Scientist: The starting design is a nanobody against an acyl carrier protein from Aquimarina.

The target sequence is MENLLDEIAEIIAPIAECDIADVTPDVNLPNTLGVDSLRGLEIMVMIERKFKVKLSEERLQEMTTPKRIANMITEQL

The nanobody sequence is QVQLQESGGGLVQPGGSLRLSCAASGSVSSIQDMGWYRQPPGKQREWVATIYNGKIKEYADSVKGRFAISRDNAKNTVYLQMNDLKPEDTAVYYCNADTKSRSSWGQGTQVTVSS

Predicted complex (target, then binder):
Amino acid sequence: MENLLDEIAEIIAPIAECDIADVTPDVNLPNTLGVDSLRGLEIMVMIERKFKVKLSEERLQEMTTPKRIANMITEQL
Amino acid sequence: QVQLQESGGGLVQPGGSLRLSCAASGSVSSIQDMGWYRQPPGKQREWVATIYNGKIKEYADSVKGRFAISRDNAKNTVYLQMNDLKPEDTAVYYCNADTKSRSSWGQGTQVTVSS
Repeated sequence: MENLLDEIAEIIAPIAECDIADVTPDVNLPNTLGVDSLRGLEIMVMIERKFKVKLSEERLQEMTTPKRIANMITEQL
Repeated sequence: QVQLQESGGGLVQPGGSLRLSCAASGSVSSIQDMGWYRQPPGKQREWVATIYNGKIKEYADSVKGRFAISRDNAKNTVYLQMNDLKPEDTAVYYCNADTKSRSSWGQGTQVTVSS
């Protein structure tokens, strides 16, 4: 799978209302980009649809950086 | 805890190649991904490449097609094959390993691409 982090950033940037360049692999989504729990759930739904994976709501708090989201996706491939 | 040791840096001419290695030890079963970052002179550290679960690979746009990441799971070692090197690839290269709770970093290995 190529461009996984780019595809994640394309989902995050509009929901977080930030510049896509600010969505680096290690950026802290709640603390730096202001992603609250509602926006985190929106991101989770879009990830599930884009990558055809199932993510549990209990794991929402693991979604702290784009790279951690990538890890959650790759666990299921 | 995970400990990381890089090797393979050096001086190379433009167009040349180098292979970096990073050996992981300690709690290696907890590692989710390994990868490489670099810090060019006077600039912030930037992401280069990551390998997830030993098989899925991602690259920064600036290195796609020139660099290849791989992992030998038996040796818990990740490699970065760097081809067609350019002066802008000059940096200290850092190995990184992430678990669910921690990021571990090596001490860095210098790569210099100069005529």

How does it sit?

Colleague: The structures are computed, so every effect on binding is a prediction, not a measurement. Numbering is sequential along each chain, without an antibody scheme.

In CDR2, Tyr52 lies against a target helix at Ala70, Asn71 and Thr74, while Glu58 reaches the target's N-terminal segment. Asp33 in CDR1 and Asp98 in CDR3 form salt bridges with target Lys67. From the framework, Trp47 covers target Leu5 and Pro25, and Tyr37 hydrogen-bonds to target Asp26.

Scientist: What happens with the binder substitutions Lys57 to Val and Asp98 to Tyr?

Colleague: Lys57, in CDR2, has no stable contact, while Asp98 pairs with target Lys67. The candidate comes out behind the starting design, our baseline, in the prediction. It finds no reliable placement, possibly because the charge pair is gone.

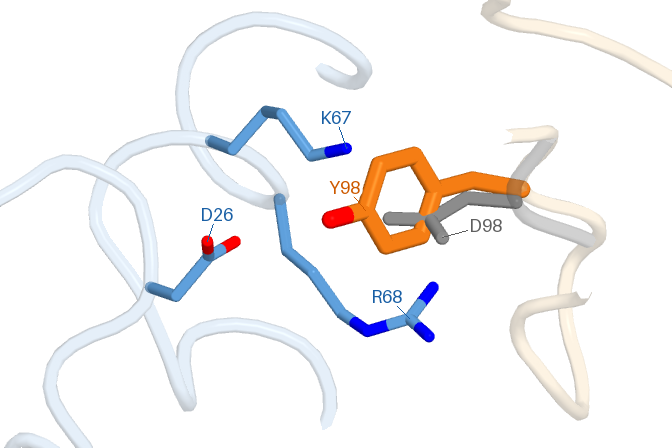
Asp98 to Tyr is overlaid on the baseline pose, with the old side chain gray, the new one orange, and target Asp26, Lys67 and Arg68 blue. The close-ups each come from a single predicted structure, whose polar contacts are dashed; the discussion ignores those that don't recur across predictions.

Scientist: And Glu58 to Ile?

Colleague: Glu58 touches target Asn3 and Leu4 and hydrogen-bonds to the backbone of Leu4 and Leu5. The prediction puts this candidate behind, with its docking uncertain. Isoleucine's side chain cannot make those bonds, which probably matters.

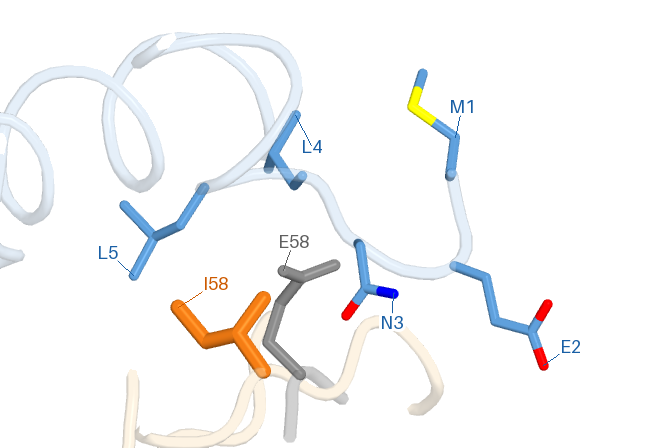
Glu58 to Ile is shown beside target Met1 through Leu5.

Scientist: What about Ile56 to Leu?

Colleague: Ile56, in CDR2, rests on target Thr74. This comes out about level, so the baseline stays. Leucine meets target Leu4 instead, while binder Tyr52 and Asn53 lose contacts with target Thr74, and Tyr37 loses its hydrogen bond. The gain may offset the losses.

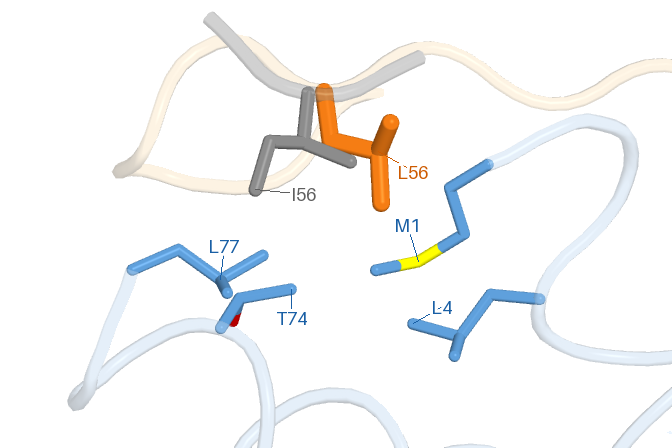
Ile56 to Leu is shown with target Met1, Leu4, Thr74 and Leu77.

Scientist: Tyr52 to Met with Ile56 to Ser?

Colleague: Both old residues touch target Thr74, and Tyr52 also covers Ala70 and Asn71. The pair falls behind, without a dependable pose. Smaller side chains may cover the helix less well.

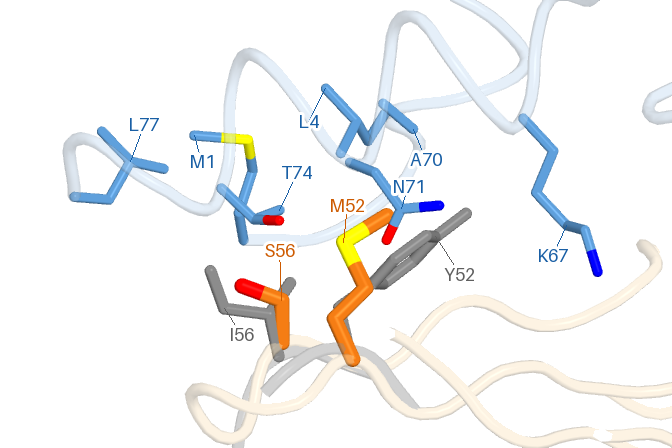
Tyr52 to Met and Ile56 to Ser are overlaid on the baseline pose near target Ala70, Asn71 and Thr74.

Scientist: How does Lys55 to Phe fare?

Colleague: Lys55, in CDR2, has no consistent partner. The candidate comes out behind in the prediction and cannot be placed with confidence. The contacts don't explain why.

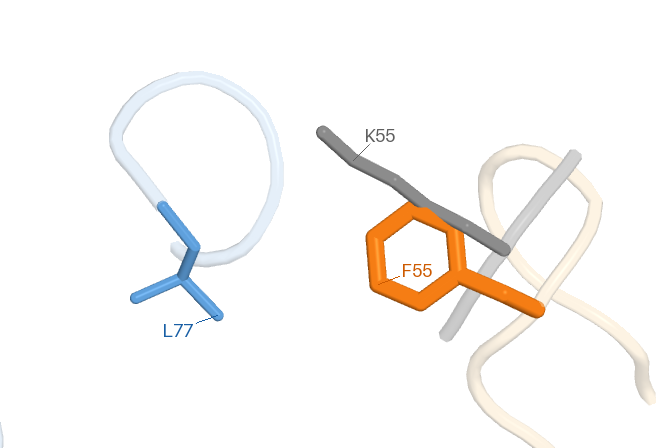
Lys55 to Phe is shown near target Leu77.

Scientist: Tyr52 to Phe with Lys57 to Thr?

Colleague: Tyr52 lies on target Ala70, Asn71 and Thr74, while Lys57 holds nothing steadily. This candidate comes out far ahead in the prediction and becomes the baseline. Phe52 keeps those contacts and adds target Leu5 and Lys67, while Thr57 stays unengaged. Without its hydroxyl, the ring may settle better against nonpolar surface, though either substitution could contribute.

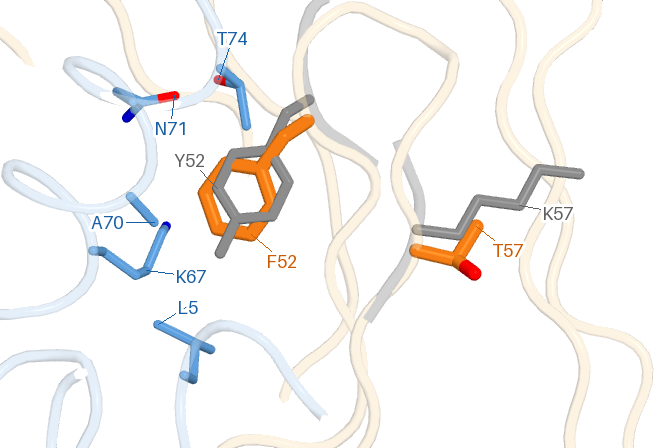
Tyr52 to Phe and Lys57 to Thr are shown with target Leu5, Lys67, Ala70, Asn71 and Thr74.

Scientist: What does Ser101 to Thr do?

Colleague: Ser101, in CDR3, only grazes target Arg68. The result is roughly even, and serine stays. Threonine grazes it too, so its extra methyl seems to add little.

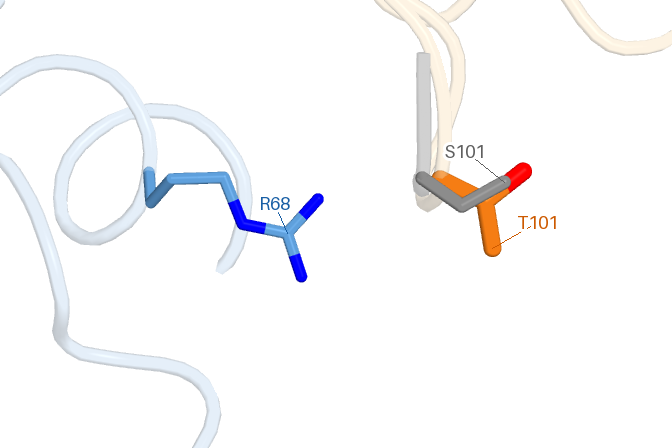
Ser101 to Thr is shown beside target Arg68.

Scientist: Asn53 to Trp with Tyr59 to His?

Colleague: Both are in CDR2, where Asn53 now brushes target Thr74 and Tyr59 has no lasting contact. The prediction leaves this pair far behind. Neither new residue engages the target steadily, and so small a change in contacts doesn't explain the drop.

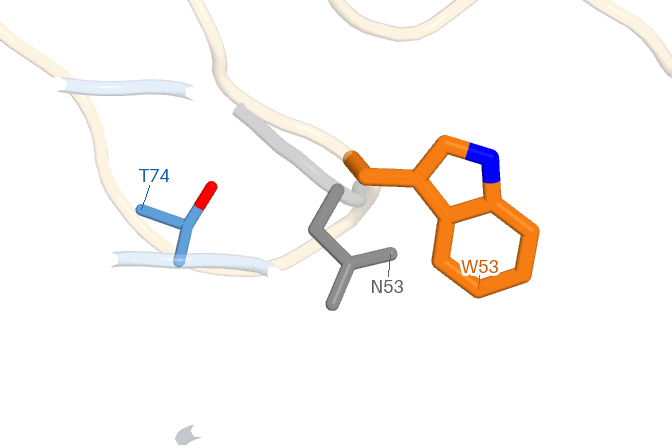
Asn53 to Trp is shown near target Thr74.

Scientist: Phe52 back to Tyr, with Asp98 to Glu?

Colleague: Phe52 spans target Leu5 and the helix, and Asp98 pairs with target Lys67. The candidate lands far behind, with no settled pose. The restored hydroxyl, the longer acid or both may fit poorly.

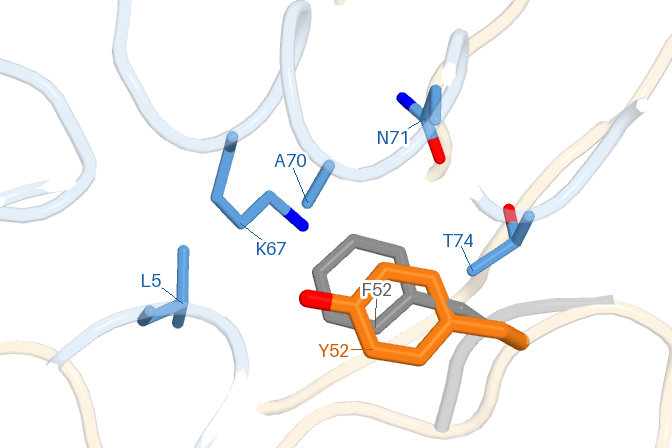
Phe52 to Tyr is shown with target Leu5, Lys67, Ala70, Asn71 and Thr74.

Scientist: And Phe52 to Leu with Ser101 to Gly?

Colleague: Phe52 covers that same patch, while Ser101 skims target Arg68. This comes out behind. Leu52 reaches only target Ala70 and Thr74, and Gly101 remains peripheral. Binder Lys100 gains contact with target Glu62 but loses its backbone hydrogen bond to Arg68. Losing the ring's breadth is a plausible cause.

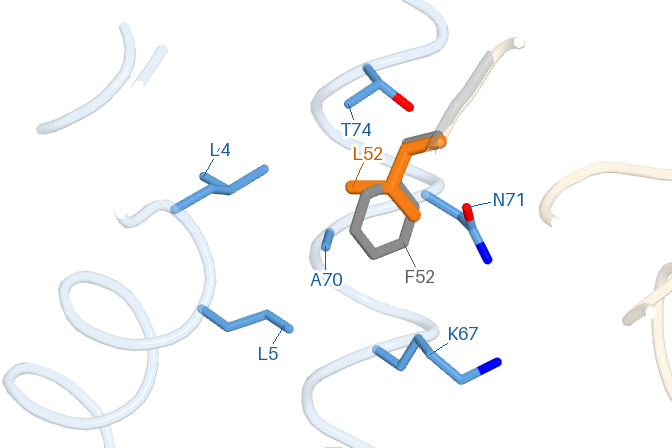
Phe52 to Leu is shown with target Leu5, Lys67, Ala70, Asn71 and Thr74.

Scientist: What about Asp33 to Ser with Lys100 to Arg?

Colleague: Asp33 pairs with target Lys67 and hydrogen-bonds to Asn71. Lys100, in CDR3, sits near the like charge of target Arg59, its backbone bonded to Arg68. In the prediction, the pair comes out far ahead, and both substitutions join the baseline.

Ser33 keeps the bond to target Asn71. Arg100 keeps the backbone bond, lies against target Arg59 and Glu62, and forms a salt bridge with Glu62. Binder Thr50, Asn53 and Asp98 gain packing, while Phe52's contact and Glu58's hydrogen bond with target Leu5 go, as does a bridge from binder Lys64 to target Asp6. Arginine's reach to the acid may outweigh the nearby repulsion, but the substitutions' effects cannot be separated.

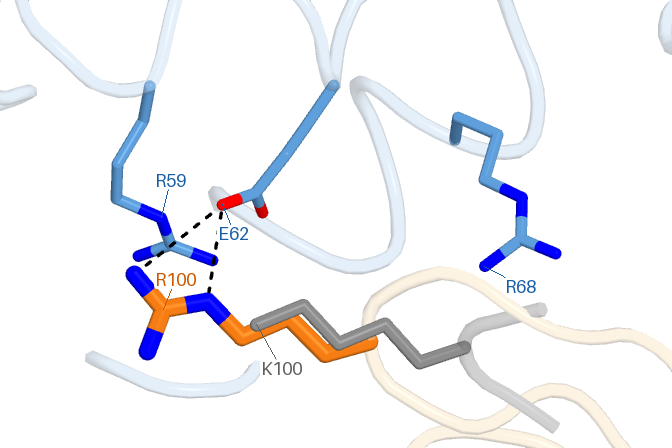
Lys100 to Arg is shown with target Arg59, Glu62 and Arg68.

Scientist: Ser33 to Thr with Glu58 to Met?

Colleague: Ser33 bonds to target Asn71, while Glu58 touches target Asn3 through Leu5 and bonds to Leu4's backbone. This candidate falls far behind. Thr33 still touches target Asn71, and Met58 the leucines, but neither hydrogen-bonds. Binder Thr50, Asn53 and Asp98 also lose packing. These losses probably outweigh new bonds from binder Gln32 and Tyr37.

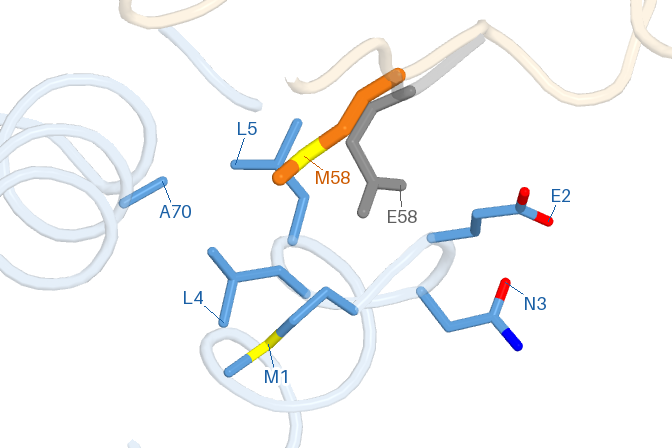
Glu58 to Met is shown with target Met1 through Leu5 and Ala70.

Scientist: How about Gln32 to Asn?

Colleague: Gln32, in CDR1, touches target Asn71 and hydrogen-bonds to Glu75. The prediction is about level, so glutamine stays. The shorter amide makes the same contacts, suggesting either length serves.

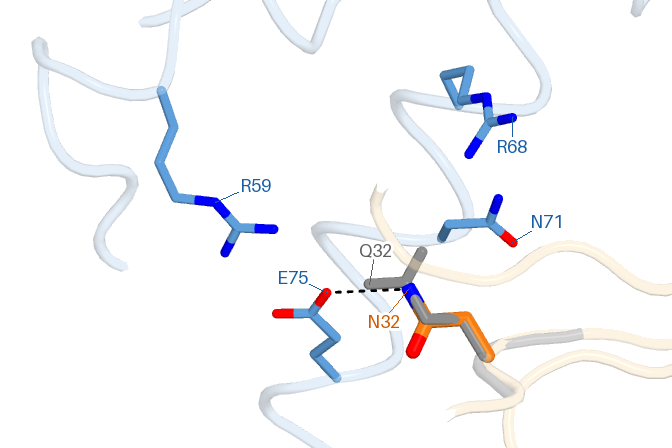
Gln32 to Asn is shown with target Arg59, Arg68, Asn71 and Glu75.

Scientist: Ser33 to Leu with Asp98 to Gly?

Colleague: Both old residues hydrogen-bond to target Asn71, and Asp98 now bridges to target Lys67 and Arg68. The candidate comes out far behind, its placement uncertain. Neither replacement has a polar side chain, so that network is presumably lost.

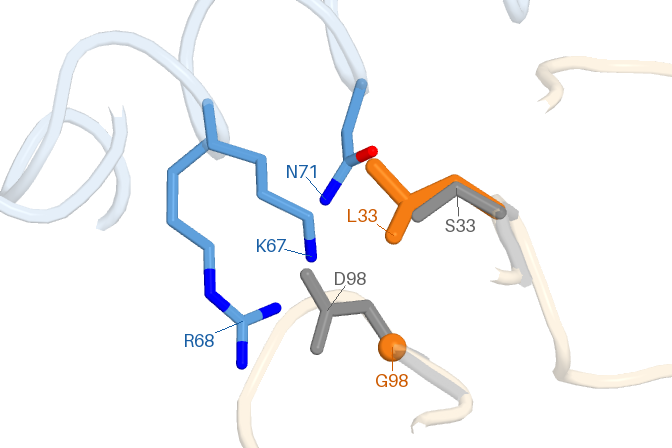
Ser33 to Leu and Asp98 to Gly are overlaid on the baseline pose near target Lys67, Arg68 and Asn71.

Scientist: Thr50 to Pro with Ile56 to Leu?

Colleague: In CDR2, Thr50 leans on target Lys67, and Ile56 now on target Met1. The prediction puts these far behind, with no reliable docking. Leu56 alone is about neutral in the starting design, so proline distorting the backbone is the likelier cause, though unproven.

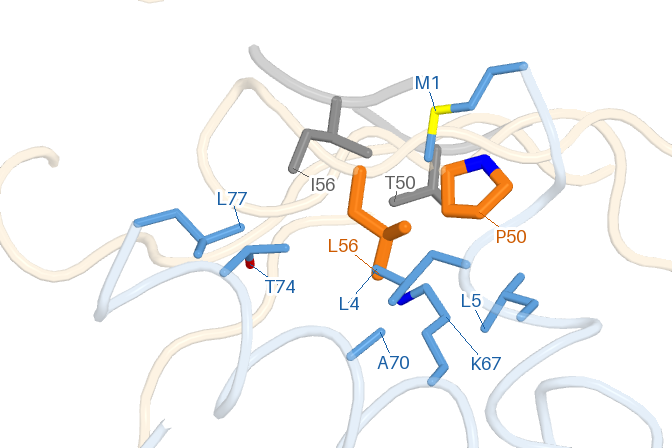
Thr50 to Pro and Ile56 to Leu are overlaid on the baseline pose near target Met1, Lys67 and Thr74.

Scientist: What does Glu58 to Gln do?

Colleague: Glu58 lies along target Asn3 through Leu5, bonded to Leu4's backbone. Glutamine comes out ahead in the prediction and enters the baseline. It rests against target Leu4 and Leu5 and hydrogen-bonds to the backbone of Met1, Glu2, Leu4 and Leu5. An amide both donates and accepts hydrogen bonds, whereas a carboxylate only accepts, so glutamine probably suits exposed backbone better.

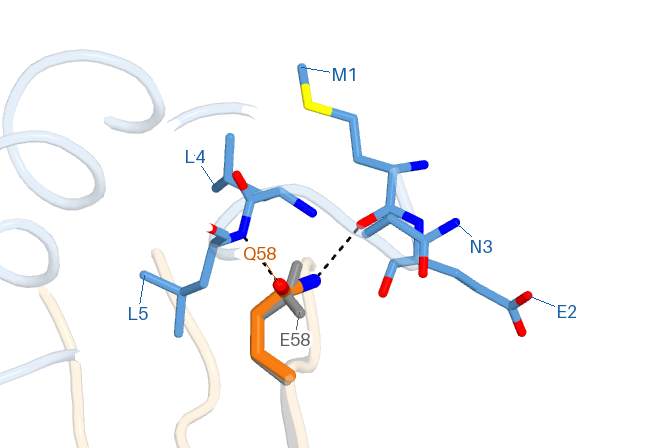
Glu58 to Gln is shown beside target Met1 through Leu5.

Scientist: Asn53 to Ser with Thr57 to Arg?

Colleague: Asn53 touches target Thr74 and bonds to its backbone, while Thr57 skims target Met1 and Glu2. The pair comes out roughly even and isn't kept. Ser53 retains the bond and Arg57 merely brushes target Glu2, so little of importance seems to change.

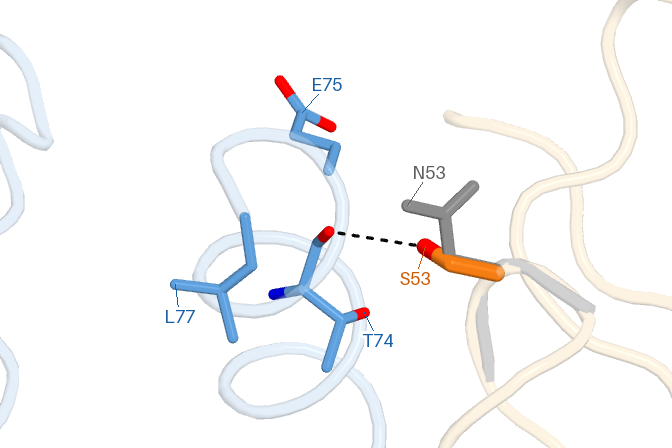
Asn53 to Ser is shown with target Thr74, Glu75 and Leu77.

Scientist: And Asp98 to His?

Colleague: Asp98 bridges to target Lys67 and Arg68 and hydrogen-bonds to Asn71. This lands far behind in the prediction, without a trustworthy pose. Here position 98 changes alone, and the likely cost is losing a negative charge beside positive ones.

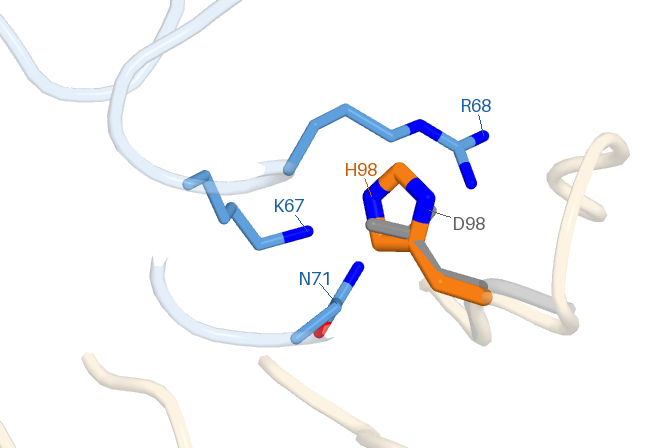
Asp98 to His is overlaid on the baseline pose near target Lys67, Arg68 and Asn71.

Scientist: Gln58 to Tyr with Ser101 to Gln?

Colleague: Gln58 bonds along the target's N-terminal backbone, and Ser101 lightly touches target Arg68. The candidate comes out far behind. Tyr58 rests on target Glu2 and Leu5 without those bonds, Gln101 has no stable partner, and binder Asn53 and Ile56 lose packing against target Thr74. The missing backbone bonds are the most plausible cause.

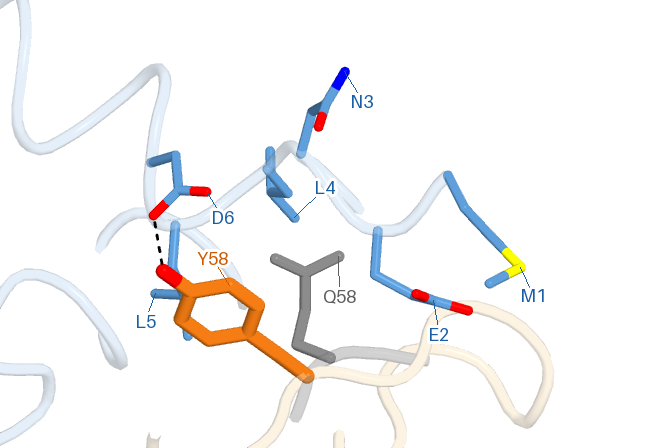
Gln58 to Tyr is shown beside target Met1 through Asp6.

Scientist: Which design is best overall?

Colleague: The one carrying Asp33 to Ser, Tyr52 to Phe, Lys57 to Thr, Glu58 to Gln and Lys100 to Arg. It comes out far ahead of the start in the prediction, with a confidently modeled interface.

Its sequence is QVQLQESGGGLVQPGGSLRLSCAASGSVSSIQSMGWYRQPPGKQREWVATIFNGKITQYADSVKGRFAISRDNAKNTVYLQMNDLKPEDTAVYYCNADTRSRSSWGQGTQVTVSS

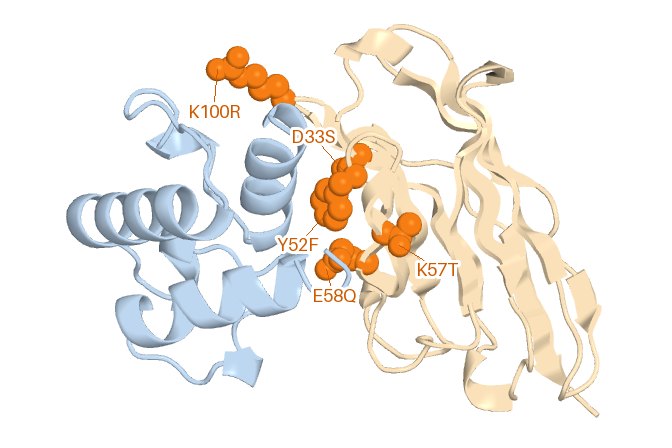
The final complex shows the target in pale blue and the binder in pale orange, with side chains that differ from the start as orange spheres.

Scientist: So what does this target want from a binder?

Colleague: The predictions favor a short acid, aspartate, at binder position 98 beside target Lys67 and Arg68, a glutamine amide at 58 for the target's N-terminal backbone, and a phenylalanine ring at 52 against the target helix from Lys67 to Thr74. They also favor arginine at 100, reaching target Glu62, together with a small polar serine at 33, bonding to target Asn71. Support for 52, 33 and 100 comes only from paired substitutions. The binder's framework Tyr37 and Trp47 add contacts, though no candidate varies them.

There is some freedom at the binder's edges, where asparagine at 32, threonine at 101, and serine at 53 with arginine at 57 change little. The predictions argue against replacing Asp98, putting hydrophobic or aromatic side chains at 58, or trading the ring at 52 for an aliphatic chain. Phenylalanine at 55 is also disfavored, as are, less certainly, proline at 50 and tryptophan at 53.